How a minibinder meets a PAS domain, swap by swap

The target is a PAS domain-containing protein from the bacterium Minwuia; PAS domains are widespread sensing and signalling modules. The binder is a minibinder of 75 residues. All the structures below are models, and every gain, loss or tie is a computed estimate, not a laboratory measurement.

Target sequence: MNDHADQQTNITVRLPAGPLRRVHDYWAAGVADGLLPGRQDLRPEDLTDILGHLFLIDAPEAGRYRYRLIGTRVAEWSGGDATGRYLDDPVCGESRFRFIDLVHGVVETHRPMATLGEPAIFGGSAFLFDRLMLPLAADGRNVDMILGVADMKPGPTGGGRRSLSA

Starting design: MIRLIVSPDDDVDVPGESEDGLLEIEIEDGIALINGKRFRVTDIERDGDDVVYILRNGRRRVTLRLDPAFTPYER

Structure prediction before any mutation:
Amino acid sequence: MNDHADQQTNITVRLPAGPLRRVHDYWAAGVADGLLPGRQDLRPEDLTDILGHLFLIDAPEAGRYRYRLIGTRVAEWSGGDATGRYLDDPVCGESRFRFIDLVHGVVETHRPMATLGEPAIFGGSAFLFDRLMLPLAADGRNVDMILGVADMKPGPTGGGRRSLSA
Amino acid sequence: MIRLIVSPDDDVDVPGESEDGLLEIEIEDGIALINGKRFRVTDIERDGDDVVYILRNGRRRVTLRLDPAFTPYER
């Protein structure tokens, strides 16, 4: 029982080193005077070593979200290359509607969105799945595409969710 | 606006309702939502590279330490 009568919770959120940090810093350097970078500002040669970790989603103003590009690592982790498919296609899996809501949140708020440490099973082993989604706007103001980056790291022994030990 | 969904450490008492034990965190205009639970931002501090938000809802206090990557408009 703490002596303040207050409940105290401490939460720390760090952007993981590696592909997510790399792509975030690249995108952030393209933000100028409050204007978002557009797809036209991205140069694949700047991200050659992590292209397999990237994905792009078309976000038309009054339409359905659609995968424009899915990196080879992301396709492998997702069980297939859904490039060209709409996000609501059943091929995109059981969680597709939750993912659509996350993407819509980026489009609506114009802010980065991260899902970190999400449990996943791949090849029979437990992993932690990290994902960062960043808004792009060809005109600097109206989000029309999402730049995504994903990474998968070994999970805790035993594969349990939310049973991580410090 | 800041918007994050993260897996908390085991020792974190998760505010609000959570189906998966995840933390959904939003901060805008001096208000923070953690799994839908409303907190007022009472202070914003720097600690090294981190940005630290002090959040309150009555007797509940949350200290939210964020990587600066998540707070570009706060700089």
């Amino acid at each position: 029982m703490n002596d303040h009568a207050d409940q105290q919770t401490n939460i720390t959120v760090r952007l993981p080193a590696g592909p997510l940090r790399r792509v975030h810093d690249y995108w952030a350097a393209g933000v100028a005077d409050g204007l978002l970078p557009g797809r036209q500002d991205l140069r694949p040669e700047d991200l050659t070593d992590i292209l397999g970790h990237l994905f792009l989603i078309d976000a038309p103003e009054a339409g359905r979200y659609r995968y424009r590009l899915i990196g080879t690592r992301v396709a492998e982790w997702s069980g297939g290359d859904a490039t060209g498919r709409y996000l609501d296609d059943p091929v995109c899996g059981e969680s597709r509607f939750r993912f659509i809501d996350l993407v819509h949140g980026v489009v609506e708020t114009h802010r980065p969105m991260a899902t970190l440490g999400e449990p996943a099973i791949f090849g029979g082993s437990a992993f932690l799945f990290d994902r960062l989604m960043l808004p792009l706007a060809a005109d600097g103001r109206n989000v029309d595409m999402i730049l995504g980056v994903a990474d998968m790291k070994p999970g805790p022994t035993g594969g349990g969710r939310r049973s991580l030990s410090a | 606006m800041i918007r994050l969904i993260v897996s908390p450490d085991d020792d974190v008492d998760v505010p609000g309702e959570s189906e998966d034990g995840l933390l959904e965190i939003e901060i805008e205009d001096g208000i923070a939502l953690i799994n839908g639970k409303r907190f007022r931002v009472t202070d914003i501090e720097r600690d090294g590279d981190d940005v630290v938000y002090i959040l309150r809802n009555g007797r509940r206090r949350v200290t939210l330490r964020l990587d600066p990557a998540f707070t570009p408009y706060e700089r």

The site on the target is built around two strands, Q7 to V13 and M113 to P119. Beside them lie helix residues, among them R21, H24, R98, D101, L102 and T109, and a loop holding R14 and L15. It is a mixed surface: greasy patches at I11, V13 and L15, open strand backbone, and several arginines.

The starting binder lays a strand against each target strand. Its strand 1 (R3 to V6) runs along M113 to L116, with I5 making backbone hydrogen bonds to A114 and L116. Its strand 6 (R60 to L66) runs along Q7 to V13, where L64 packs on I11 and L66 on V13. At the end of that strand, D67 forms a salt bridge with the target's R21, while A69 and F70 cover L15 and its neighbours. This design is the first reference.

The first mutant carries D10S + V12T + D13N + A69M, all in binder loops. It scores far below the reference, which stays in place. N13 keeps the backbone hydrogen bond to the target's T9, and positions 10 and 12 have only glancing contacts at best. M69 still packs on L15 and H24 and adds P112 and L132, but F70 loses R14 and L15. Perhaps the longer methionine crowds its neighbour, though four swaps came together.

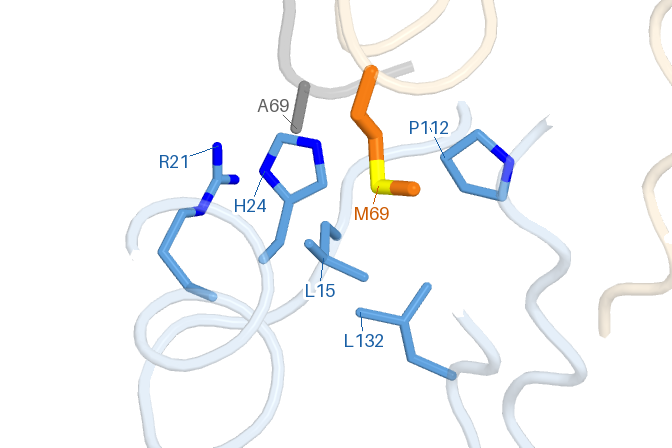
A69M, with the old side chain in gray, the new one in orange and the target's L15, R21, H24, P112 and L132 in blue. Here and below, any dashes link polar atoms that lie close in one sampled model; a bond that most other predictions lack is treated as absent in the text.

The next mutant joins R3I in strand 1 to T63L in strand 6. By the score it is level with the reference, so the reference is kept. I3 packs on the target's M113 just as R3 did. T63 made a hydrogen bond to Q8; L63 instead packs on Q8 and N10, and the backbone bonds to T9 and I11 remain. A polar contact traded for a greasy one may come out roughly even.

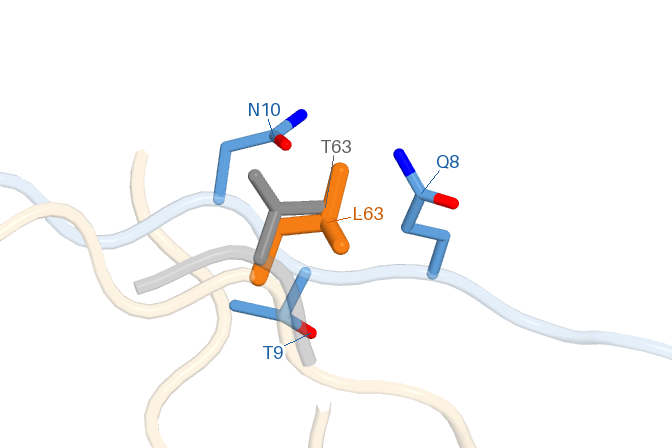
T63L beside the target's Q8, T9 and N10.

L22F + T71A changes two loop residues that have no steady contact in the reference. The score barely moves, and nothing is carried forward. F22 now packs on the target's E118, P119 and L164, and A71 makes a backbone hydrogen bond to R111, while F70 loses R14. The larger aromatic ring finds more surface, but the model sees no net benefit.

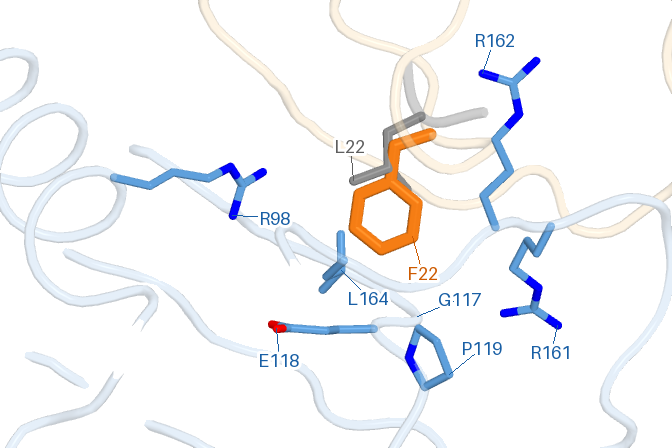
L22F near the target's R98, E118, P119 and L164.

With I5L + D67I, the mutant is predicted to bind far more weakly, and the reference stands. I5 packed on the target's M113 and T115; D67 held R21 by a salt bridge and also bonded to the backbone of V13 and L15. The model no longer places this mutant reliably, so its new contacts can't be read. Isoleucine has no charge to offer R21, which is a likely part of the loss, but the pair can't be separated.

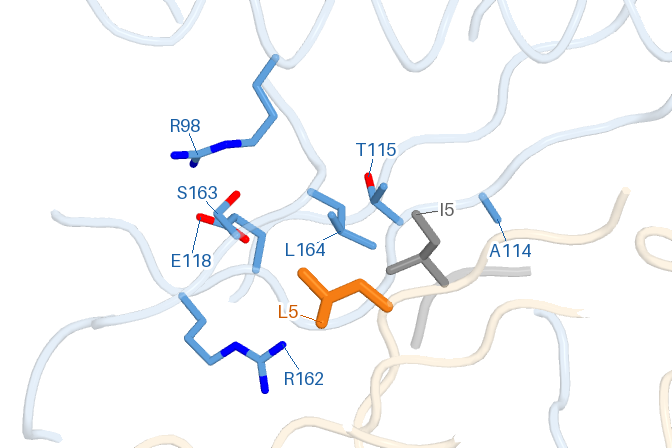
I5L in strand 1, with the target's R98, A114, T115 and E118 among the residues drawn.

Four swaps make up the next mutant: I5V, D20G, L64N and F70W. It is far inferior by the score and is dropped. In the reference, I5 and L64 pack on the target's strands, F70 covers V13, R14, L15 and A114, and D20 only grazes R162. Again the binder has no dependable placement. Polar asparagine is a poor match for greasy I11, which may contribute, but nothing here divides the blame among the four.

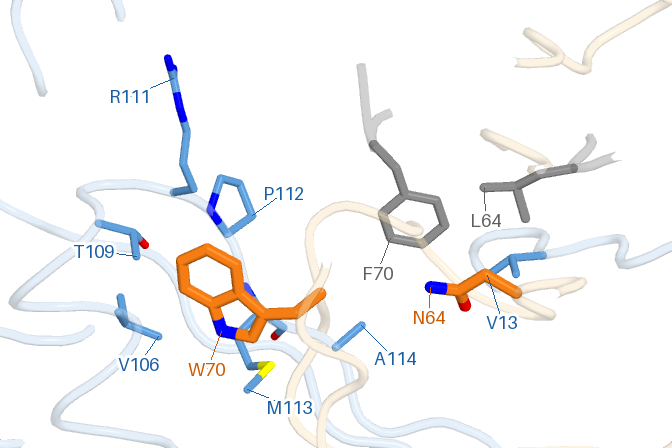
F70W and L64N laid onto the earlier design's pose, with the target's V13, T109, M113 and A114 among the residues drawn.

L64I + D67Y returns to two of these positions. This mutant, too, scores far below the reference, which is unchanged. L64I is a gentle change, one greasy side chain for another of the same size, whereas D67Y removes the negative charge that pairs with the target's R21. Losing that charge is the more obvious suspect, but with no trustworthy pose it remains a suspicion.

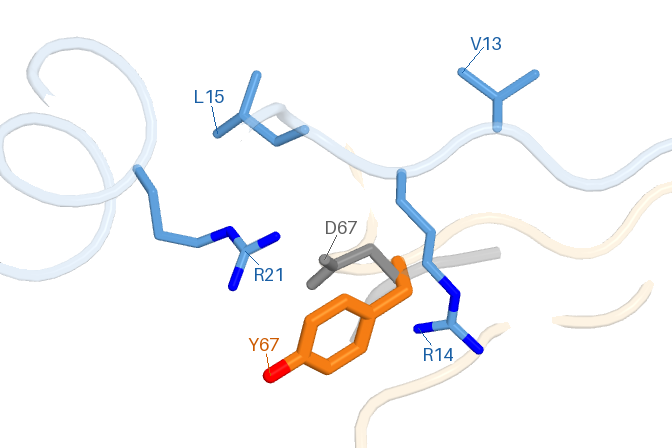
D67Y at the end of strand 6, with the target's V13, R14, L15 and R21.

L64F + L66F puts two aromatic rings into strand 6. The prediction is for much weaker binding, and the reference holds. The original leucines sit on the target's I11 and V13. Phenylalanine is also greasy but bulkier, so a problem of size is plausible; the model offers no settled pose in which to check it.

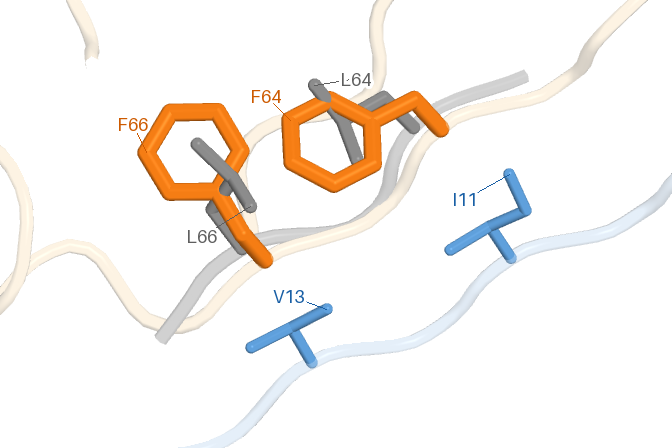
L64F and L66F, with the target's I11 and V13.

The next mutant combines R3L, D10V, D20Q and A69L. Far inferior by the score, it leaves the reference as it was. L3 keeps M113, L69 keeps L15 and H24, and V12 gains I11. Positions 10 and 20 lose their light touches on the target's R162, and D13 loses its backbone hydrogen bond to T9. These modest changes don't explain so large a drop.

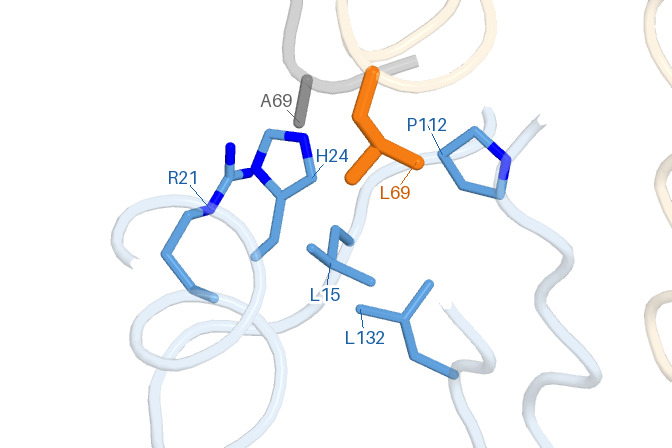
A69L, with the target's L15, R21, H24, P112 and L132.

D9P + D20N changes two loop residues. This mutant scores above the reference and becomes the new reference, so P9 and N20 are carried forward. Neither makes a firm contact: P9 has none, and N20 just brushes the target's R98. The gains appear elsewhere, with I5 packing on L102 and S7 bonding to the backbone of G117. How the two swaps bring this about is not clear from the contacts, and neither can be credited alone.

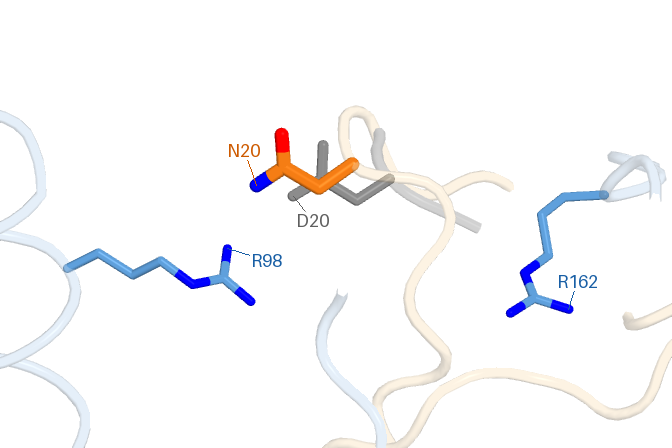
D20N near the target's R98 and R162.

Against this new reference, L22E + R65L is predicted to bind more weakly, and it is not kept. E22 gains a salt bridge with the target's R98 but sits close to E118, which is also negative. L65 retains the backbone bonds to I11 and V13 and the packing on T12. Repulsion between E22 and E118 may offset the new salt bridge, though R65L could also play a part.

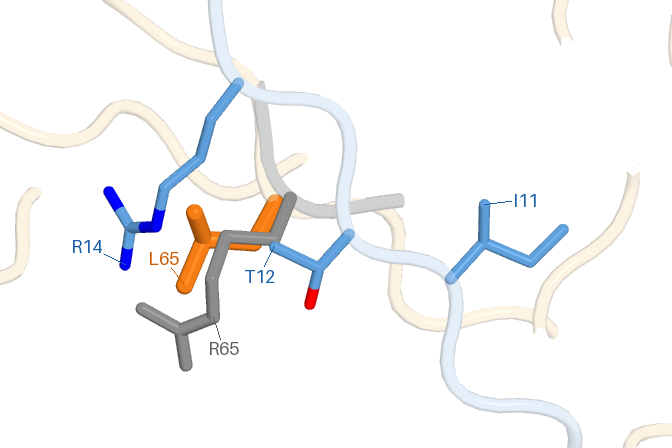
R65L in strand 6, with the target's I11, T12 and R14.

G21F + R60S is also inferior by the score, and the reference survives. F21 picks up the target's L164. S60, much shorter than arginine, loses the hydrogen bond to Q7 and merely grazes it, while I5 loses L102 and M113 and D13 loses its bond to T9. The shorter reach at position 60 probably costs something, but the other losses have no clear source.

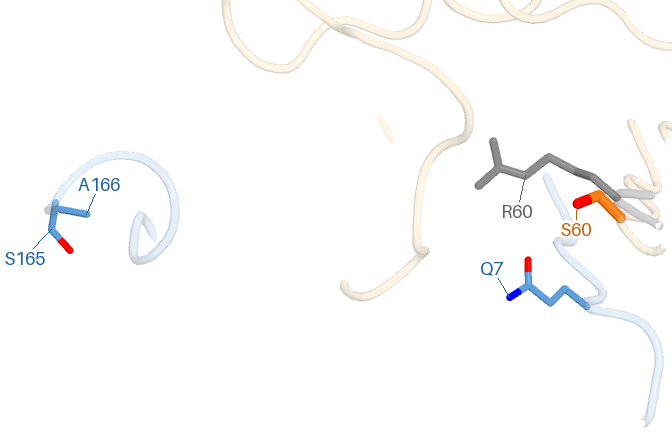
R60S, with the target's Q7, S165 and A166.

R3K + V14I + E24D + G36D comes next. It is superior by the score and becomes the reference, with all four swaps carried forward. K3 packs on the target's D101, L102 and M113, where R3 had only M113. I14 reaches T9, D24 keeps the salt bridge with R98, and D36 touches nothing. Some contacts are lost, including I5 on M113. K3's new contact with D101 brings opposite charges together, a plausible source of gain, but no mutant isolates it.

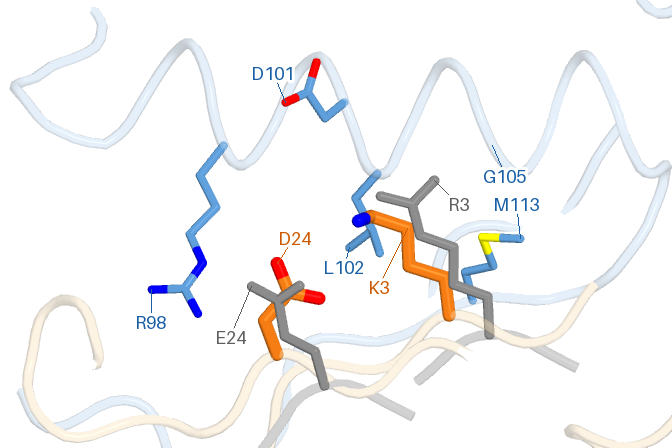
R3K and E24D, with the target's R98, D101, L102, G105 and M113.

V6W + P9Y + R59G + T63N scores far below this reference and is set aside. The whole binder shifts on the target. W6 gives up V13 for a faint touch on L116, Y9 moves from I11 to L128 and P156, and G59 loses A5. N63 keeps its strand bonds and still contacts Q8. Tryptophan's bulk in strand 1 may help cause the shift, yet any of the four could.

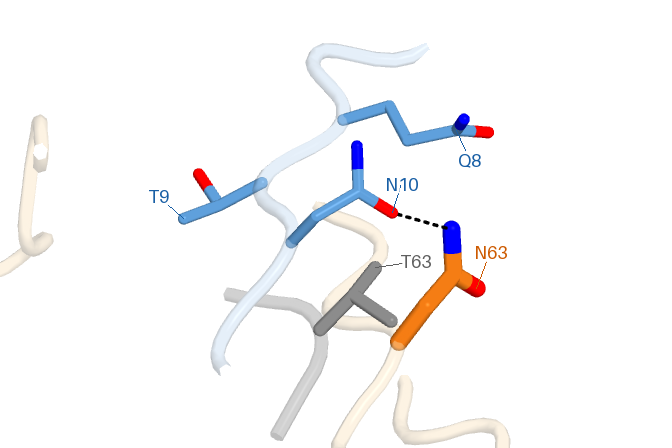
T63N beside the target's Q8, T9 and N10.

S7P + E74L is predicted to bind far more weakly, so the reference remains. S7 bonds to the target strand twice, backbone to backbone with L116 and through its side chain to the backbone of G117. P7 loses both and hardly meets L116; position 74 has no steady contact before or after. Proline is poorly suited to backbone hydrogen bonding and lacks serine's hydroxyl, which fits the loss.

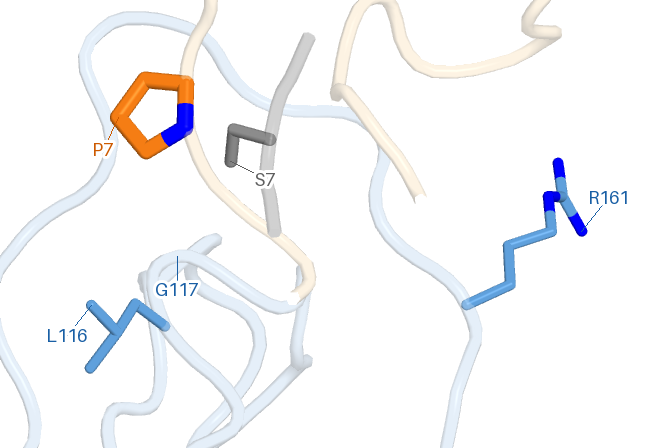
S7P, with the target's L116, G117 and R161.

V62I + A69Q fares no better: its score is far lower, and the reference is retained. I62 still packs on the target's I11, and Q69 covers both L15 and H24, where A69 had H24 alone. Meanwhile P9 loses I11 and D67 loses L15. Glutamine's polar end may sit badly against greasy L15, but the contacts hardly account for the size of the drop.

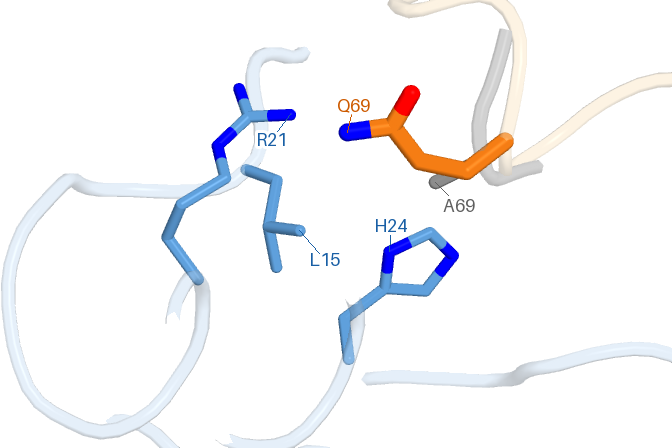
A69Q, with the target's L15, R21 and H24.

The next mutant has L4Y, S18E, R56N and R61Y. It is far inferior by the score, leaving the reference in place. The pose moves. Y4 keeps V13 but loses A114, Y61 keeps its backbone bonds and its packing on Q8, and E18 touches nothing. N56 no longer brushes D6, and M1 and K3 lose contacts on the target's helix. The larger ring at position 4 might disturb strand 1, but this is only a guess.

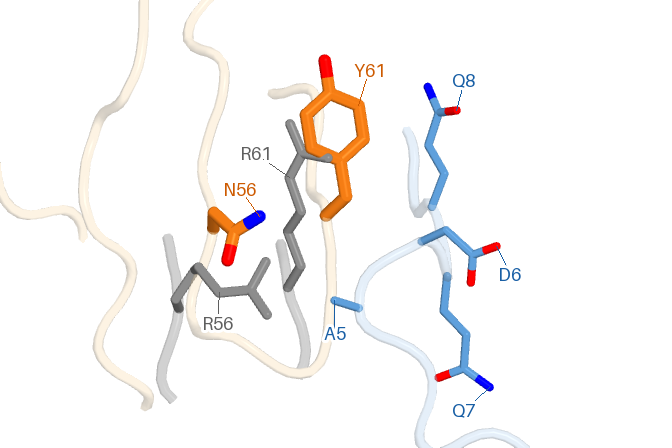
R61Y and R56N, with the target's A5, D6, Q7 and Q8.

P8H + I14Y + D24E + L64A is forecast to bind much more weakly, and the reference is untouched. I14 packed on the target's T9, D24 held R98, and L64 covered I11, while P8 had no steady contact. No reliable pose comes back. Alanine is too small to cover I11 as leucine does, which is one likely cost among four swaps.

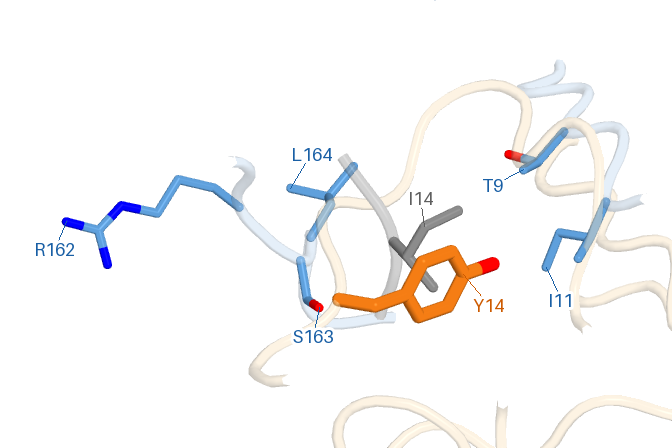
I14Y laid onto the earlier design's pose, with the target's T9, I11, R162, S163 and L164.

M1A + I14M scores below the reference and is not adopted. A1 only skims T109 and R111, where M1 packed on T109, and M14 loses T9. K3 also lets go of D101 and I5 of R98, although I5 regains M113. Alanine's small size plausibly explains the lost packing at position 1, but the two swaps' shares of the lower score can't be told apart.

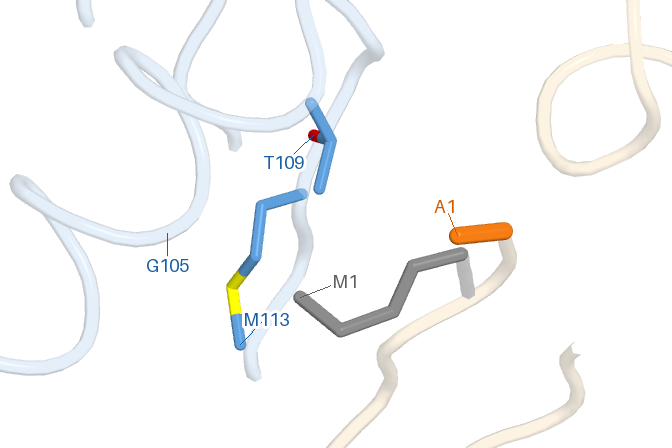
M1A, with the target's G105, T109 and M113.

The overall best is therefore the starting design with D9P + D20N + R3K + V14I + E24D + G36D. It scores far above the start, and the model places it with confidence.

Final design: MIKLIVSPPDDVDIPGESENGLLDIEIEDGIALINDKRFRVTDIERDGDDVVYILRNGRRRVTLRLDPAFTPYER

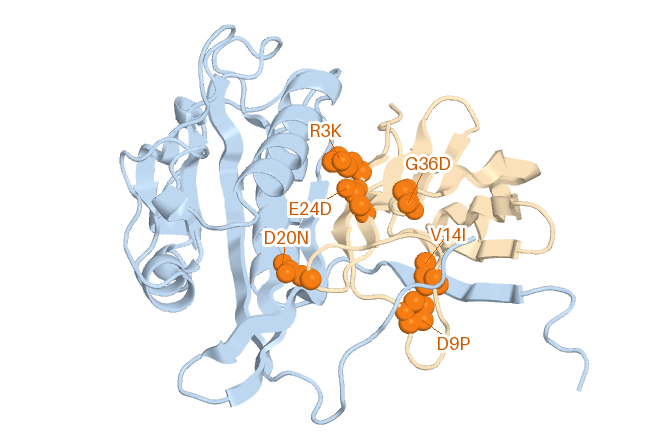
The whole final complex, with the target in pale blue, the binder in pale orange and the side chains that differ from the start as orange spheres.

What does this target want from a binder? The predictions favor two strands that pair with its own, Q7 to V13 and M113 to L116, and greasy side chains over the patches between them. I5, L64 and L66 fill that role. Each replacement tried there came in a mutant that fell far behind, even when the new side chain was also greasy, so keeping them is the cautious choice, though always with other swaps in play. Position 67 seems to want a negative charge for R21, and position 24 a negative charge for R98. At position 3, lysine beside D101 belongs to the best design, but isoleucine, paired with T63L, did about as well as arginine in the starting background, so the need there is not strict. Position 7 appears to favor serine over proline. Position 69 may prefer to stay small, since methionine, leucine and glutamine all appeared in mutants that scored far lower. Things probably best avoided are a polar side chain over I11, a negative one close to E118, and bulky rings within the paired strands. Finally, added contacts alone are a weak guide: several mutants gained some and still scored lower.